# Nanobody variants against a MarR family regulator

The target was a DNA-binding MarR family transcriptional regulator from Bacteroidota.

Target sequence: MPLEKDIKQKSFKNPYNKLTVNLMYTNGWLTNRYAQILKPYKLSKPQYNVLKILHQIYPQPANINFIIERMVDKMSNVSRLVDKLIAKQLVIKVKSTEDLRSVNVALTAKGVILLQELSSKIVESEINFIGLNEAETDLLNSLLEKTRNYKIINP

Starting nanobody, numbered sequentially: QVQLQESGGGLVQAGGSLRLSCAASGSGFIILSMGWYRQAPGKEREQVAGISNEGYTNYADSVKGRFTISRDNDTVYLQMNSLKPEDTAVYYCAAFVVDEEDRTEATQYWGQGTQVTVSS

This is the structural model for those sequences.
Amino acid sequence: MPLEKDIKQKSFKNPYNKLTVNLMYTNGWLTNRYAQILKPYKLSKPQYNVLKILHQIYPQPANINFIIERMVDKMSNVSRLVDKLIAKQLVIKVKSTEDLRSVNVALTAKGVILLQELSSKIVESEINFIGLNEAETDLLNSLLEKTRNYKIINP
Amino acid sequence: QVQLQESGGGLVQAGGSLRLSCAASGSGFIILSMGWYRQAPGKEREQVAGISNEGYTNYADSVKGRFTISRDNDTVYLQMNSLKPEDTAVYYCAAFVVDEEDRTEATQYWGQGTQVTVSS
């Protein structure tokens, strides 16, 4: 379905204007798809992303800055996400005997088990709802990266 | 309180092997995971390998395929093969534990470290 029909827009100013709107619309569509997958587990996509980040170094703990640096959505309130994950017993606070003021967090065993199940479902679902072949997907990834890097390459 | 005692460090030629061990002692705690960290002169301490109580392992990219972490009760081992001069560092054991009576927060304990020196 073309974007014009999806948002009841007669036309766009130019193809660059259409692209910016299309990216924002597609992000909303993806967010809703992930929300549907995560609903049975009572997780938000940002909460799932925090779990994925912590899994990269499991069982090592991480401080909040480690998580912030690795978030896709840089506007996320990581401290609040972590507090909710601790309340769900998917993450545990870790303090160090060398620096009693530092606060670190780590996945729990429950968190690892849940993440392994979810990761399989998310990968499977992405293949099913992204209706592009591998070559088209590779090209789109390259074009999105090019779009964000234009000023760095052509200052 | 948990006390960690490392052993097995030393001087070895490049390509050689060493096996580190770390024994945890104390009472009133449950060990959730143990691991090895290292610190080279002028660098920050970095994770080398970790093992959870359930047996999940993780390795730094720089040591994958060369190092193997294992655990027997409250003792953790690091088998280091194909050692390189850049593996020269003080190696620290760490344990993440919870109080047996209050499991709401974990505490990370550190050993004193053992020197590993790899000559070229």

All structures and changes in binding described here were predicted, not measured.

## N58W, T104G and A106S

The starting nanobody was the first template, the design to beat. Its CDR2 residue N58 hydrogen-bonded to the backbone of target Q56 and Y58. In CDR3, T104 grazed target I92, and A106 paired backbone to backbone with target K93 and K95. Swapping all three brought a large predicted loss. No reliable pose emerged, though tryptophan plausibly could not reproduce asparagine's hydrogen bonds.

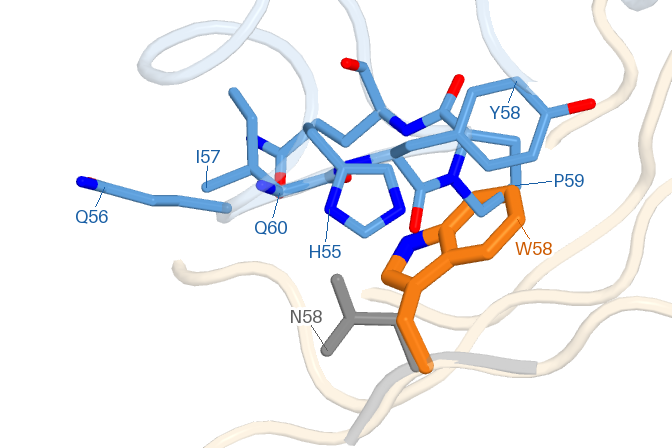
N58W overlaid on the template's pose near target Q56 and Y58, with the old side chain gray, the new orange and target residues blue. Only one of the repeated predictions is pictured each time, with dashes for its possible hydrogen bonds; the text goes by what most predictions agree on, which may be fewer bonds.

## S52G, Y56F and V98E

In CDR2, S52 rested on target Y58, and Y56 on target Y58, V112 and Q116. CDR3's V98 brushed target I92. The modelled interaction got stronger, and this variant became the template. F56 kept tyrosine's partners, G52 made only faint contact, and binder E98 had no lasting partner. Binder E54 gained a hydrogen bond to target Y58. Removing the hydroxyl at 56 may have suited this largely hydrophobic patch, but no swap was tested alone.

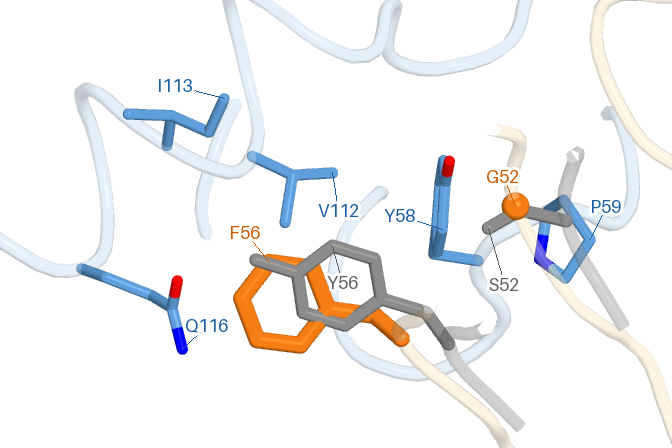
Y56F and S52G beside target Y58, P59, V112 and Q116.

## F96I and V97T

CDR3's F96 lay against target P61 and V94, while V97 had no regular contact. The pair produced a predicted gain and was carried forward. I96 kept both partners, and binder T97 stayed uninvolved. Binder Q47 gained a hydrogen bond to the backbone of target I57, and binder Q108 reached target P61. A smaller hydrophobic residue at 96 perhaps let the surfaces settle closer.

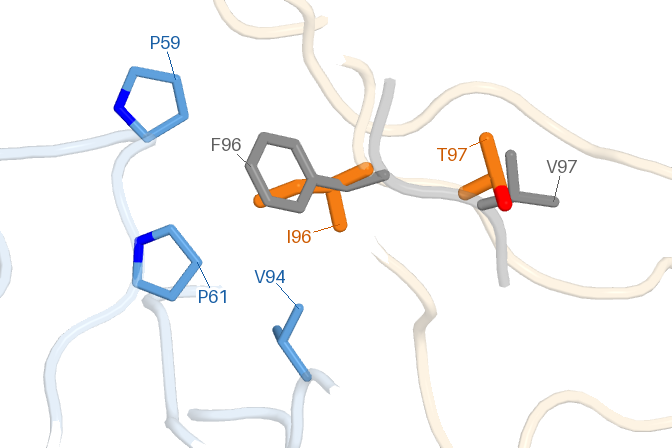
F96I and V97T with target P59, P61 and V94.

## I51L and A106W

CDR2's I51 skimmed target P59. Binder A106 touched target I92 alongside its backbone pairing. This variant was less likely to bind, by the model, and was dropped. L51 remained peripheral. W106 kept the pairing and added target V94 and T108, but binder I96 lost V94, suggesting that the large ring displaced useful packing.

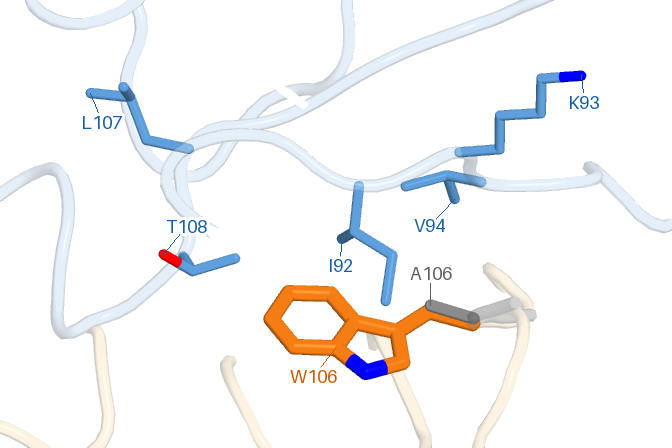
A106W among target I92, K93, V94 and T108.

## G52M and D99S

Binder G52 hardly reached target Y58, and CDR3's D99 had no stable partner. These swaps were predicted to boost binding, giving a new template. M52 nestled among target Y58, P59, T108, A109 and V112, while S99 remained free. Binder F56 gained target I113, and binder Q47 and T57 added hydrogen bonds. Flexible, nonpolar methionine probably filled space that glycine had left empty, although D99S may have contributed.

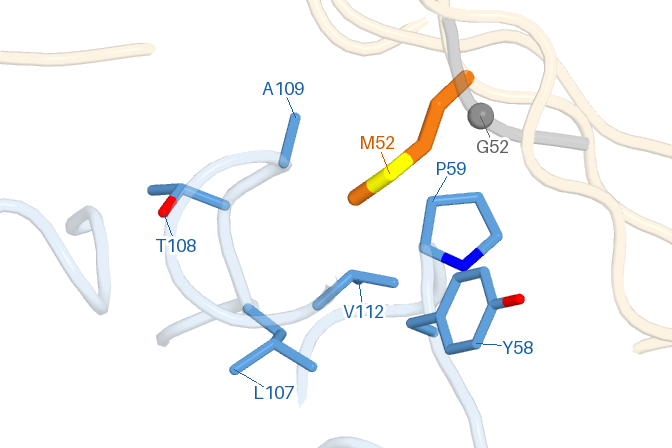
G52M among target Y58, P59, T108, A109 and V112.

## T57D and I96H

Binder T57 hydrogen-bonded through its backbone to target Y58, and binder I96 sat on target P61 and V94. The swaps were computed to be strongly unfavorable, so the template stayed. Without a credible pose, the cause was uncertain, but polar histidine may have matched those nonpolar partners poorly.

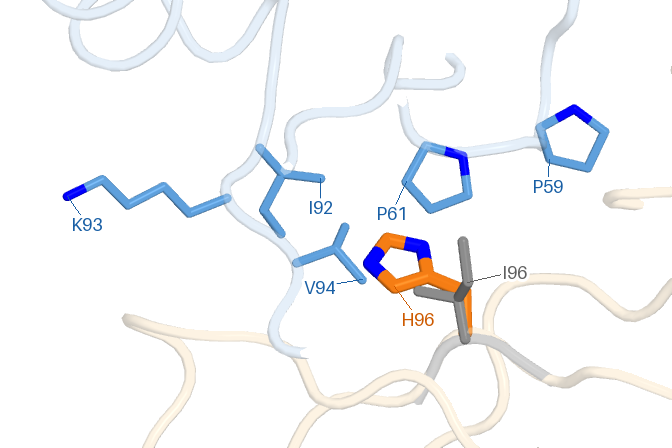
I96H overlaid on the template's pose near target P61 and V94.

## F56W and T107L

Binder F56 covered target Y58, V112 and I113, while CDR3's T107 lightly touched target V94, K95 and T97. The modelled interaction became much weaker. L107 leaned on target K95, but W56 retained only Y58, and binder Q47 lost its hydrogen bonds to the target backbone. Tryptophan may have been too broad to sit against the target helix.

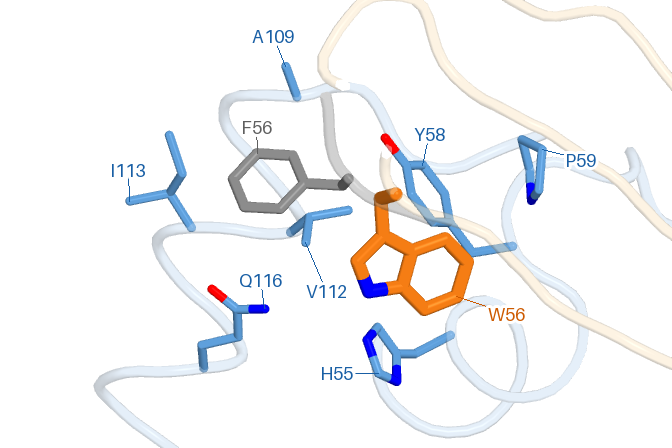
F56W beside target Y58, V112 and I113.

## S33F and T57V

CDR1's S33 sat against target P59, and binder T57 made its backbone bond to target Y58. A steep predicted loss followed, with no dependable pose. Valine could in principle keep a backbone bond, so crowding by phenylalanine was a plausible, unproven cause.

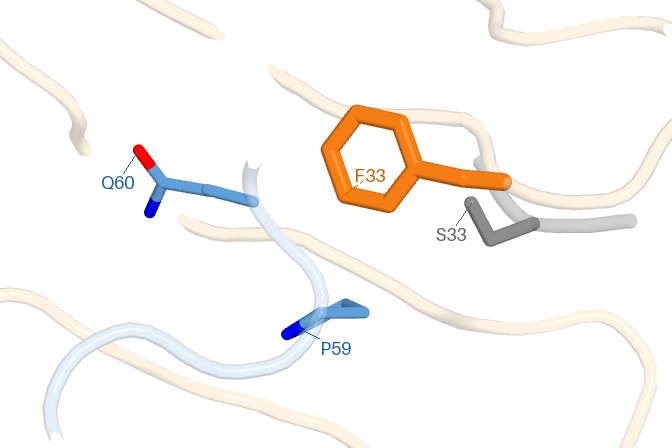
S33F next to target P59 and Q60.

## G50L and F56Y

CDR2's G50 just reached target P59, and binder F56 lay on target Y58, V112 and I113. By the model, this variant was far less likely to bind. Its placement was unresolved. Leucine may have lacked room at 50, though the restored hydroxyl at 56 could also have mattered.

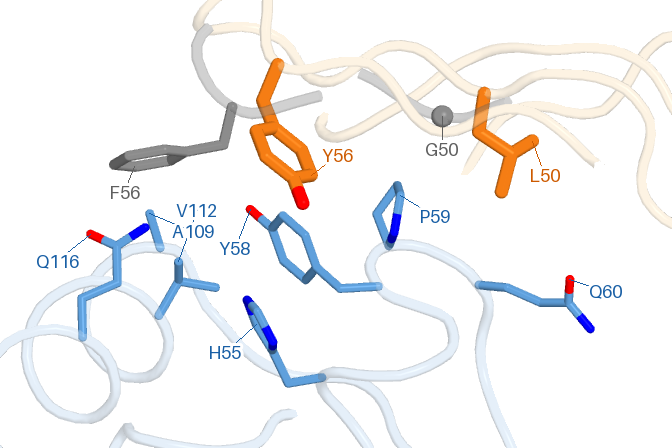
F56Y and G50L near target Y58, P59, Q60 and V112.

## G50D and R103I

Binder G50 lay at the edge of target P59, while CDR3's R103 had no consistent contact. The swaps were predicted to diminish binding sharply, and no trustworthy pose resulted. Both charged aspartate and nonpolar leucine at 50 had now accompanied losses, hinting that any added bulk was unwelcome.

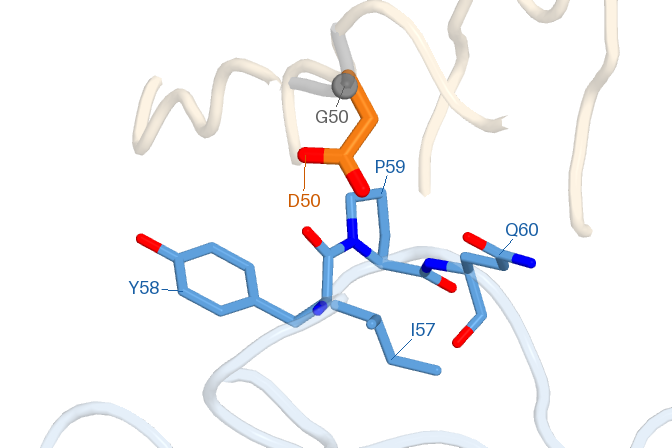
G50D overlaid on the template's pose near target P59 and Q60.

## S33Y and N58K

Binder S33 contacted target P59, and binder N58 bonded to the backbone of target Q56 and Y58. The result was a large predicted loss. Y33 still touched P59, but K58 bonded to the backbone of target H55 and Q56 instead, and binder Q47 lost its hold on target I57 and Q60. The longer side chains may have pushed the nanobody away from this loop.

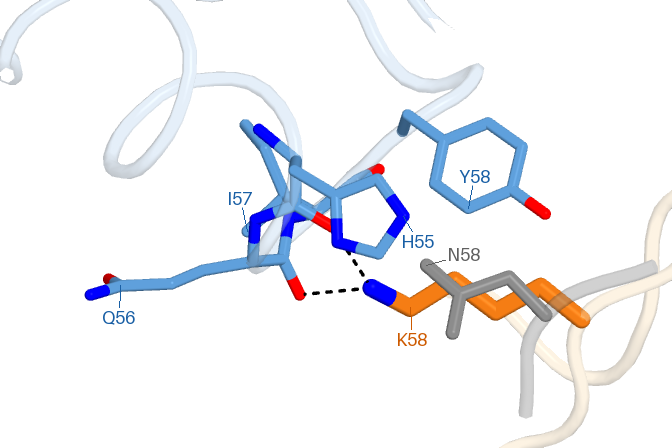
N58K beside target H55, Q56, I57 and Y58.

## F56Y and T107I

Binder F56 rested on target Y58, V112 and I113, with binder T107 grazing target V94, K95 and T97. Together the swaps were computed to be highly unfavorable. Y56 hydrogen-bonded to target H55 but gave up I113, while I107 remained marginal. The hydroxyl may have drawn the ring from its hydrophobic seat. However, the starting design had accommodated tyrosine, and T107I could share the blame.

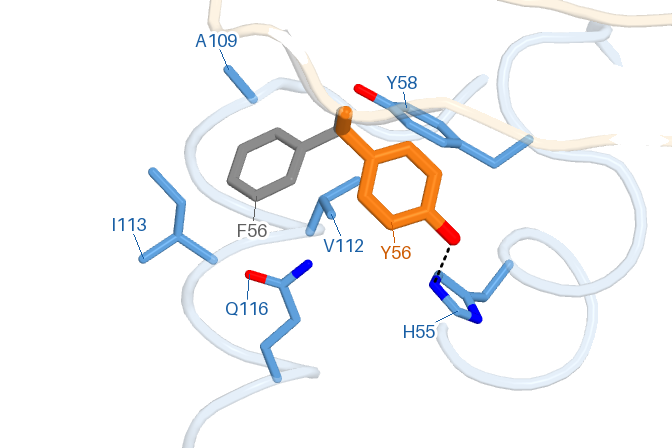
F56Y near target H55, Y58, V112 and I113.

## E54D and Y109H

CDR2's E54 touched target A109, and CDR3's Y109 lay on target T97. The modelled interaction weakened greatly, leaving no convincing pose. Both replacements were smaller and may have fallen short of their partners, but the contacts gave no firm explanation.

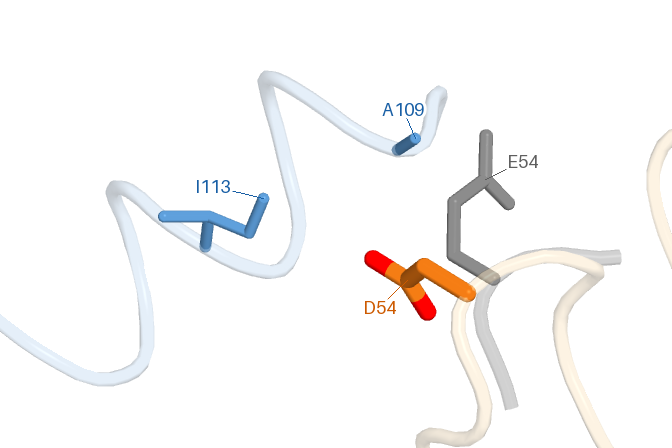
E54D near target A109 and I113.

## M52F, N58W and T107W

Binder M52 filled the space between target Y58 and A109, binder N58 bonded to the target backbone, and binder T107 brushed the strand around target K95. Predicted binding fell heavily, and no pose was reliable. The added rings may have overcrowded the interface. N58W had also appeared in an earlier loss, again with other swaps.

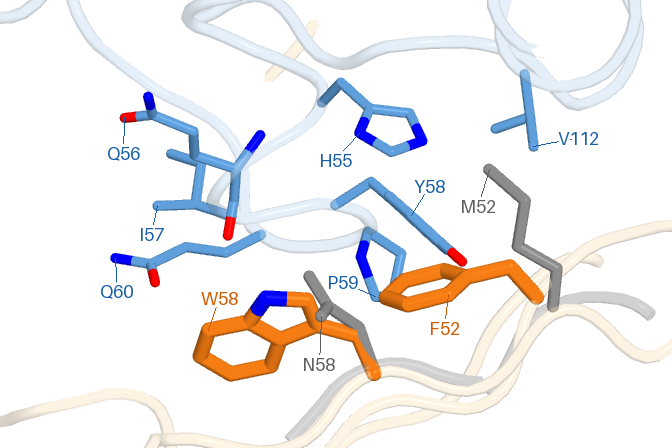
M52F and N58W overlaid on the template's pose near target Q56, Y58, P59 and V112.

## F56M and Y109W

Binder F56 contacted target Y58, V112 and I113, and binder Y109 contacted target T97. Predicted binding was essentially unchanged, so the template was kept. M56 preserved those partners and added target A109, although binder M52 lost V112. W109 still lay on T97. Position 56 apparently needed a fitting hydrophobic group more than an aromatic ring.

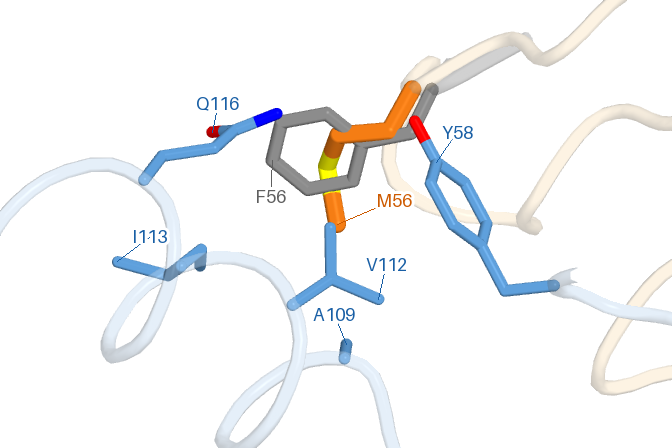
F56M among target Y58, A109, V112 and I113.

## L32E and S33E

In CDR1, L32 grazed target I92 and S33 met target P59. The variant was much less likely to bind, by the model, and could not be placed with confidence. Putting charges beside nonpolar partners was probably costly, and serine at 33 had again been enlarged.

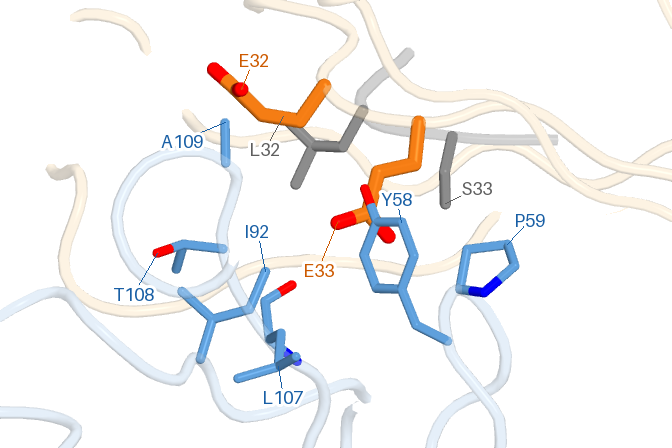
S33E and L32E near target Y58, P59 and I92.

## The resulting design and what the target wants

The best design was the template reached with G52M and D99S. Relative to the start, it carried S52M, Y56F, F96I, V97T, V98E and D99S. Its predicted gain was large, and confidence in its modelled interface was moderate.

Final sequence: QVQLQESGGGLVQAGGSLRLSCAASGSGFIILSMGWYRQAPGKEREQVAGIMNEGFTNYADSVKGRFTISRDNDTVYLQMNSLKPEDTAVYYCAAITESEEDRTEATQYWGQGTQVTVSS

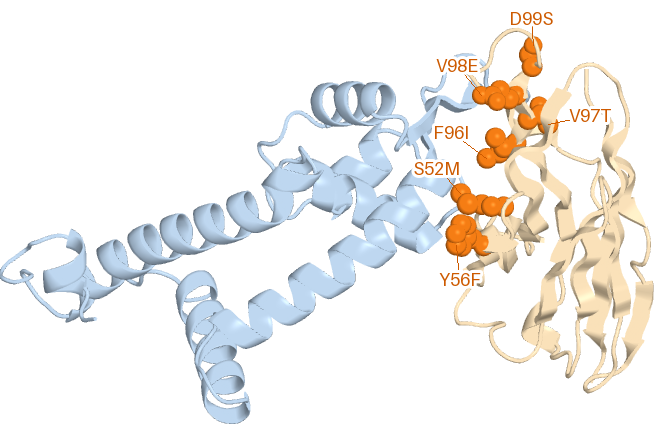
The final complex, with the target pale blue, the binder pale orange and side chains that differ from the start as orange spheres.

The predictions favored hydrophobic side chains of moderate size: methionine at binder 52 and phenylalanine or methionine at 56, covering target Y58 and the helix around V112, and isoleucine at 96 against target P61 and V94.

They also favored keeping the polar anchors. Binder Q47 and N58 hydrogen-bonded to the target backbone between Q56 and Q60. The backbones of binder A106 and Q108 paired with the target's K93–T97 stretch, and binder R45 formed a salt bridge with target E98.

Near target P59, the predictions favored small residues at binder 33 and 50. Bulk or charge there, longer side chains at 58, tryptophan at 56 or 106, histidine at 96 and larger hydrophobic residues at 107 all accompanied predicted losses. They are best avoided, though each was tested only alongside other swaps.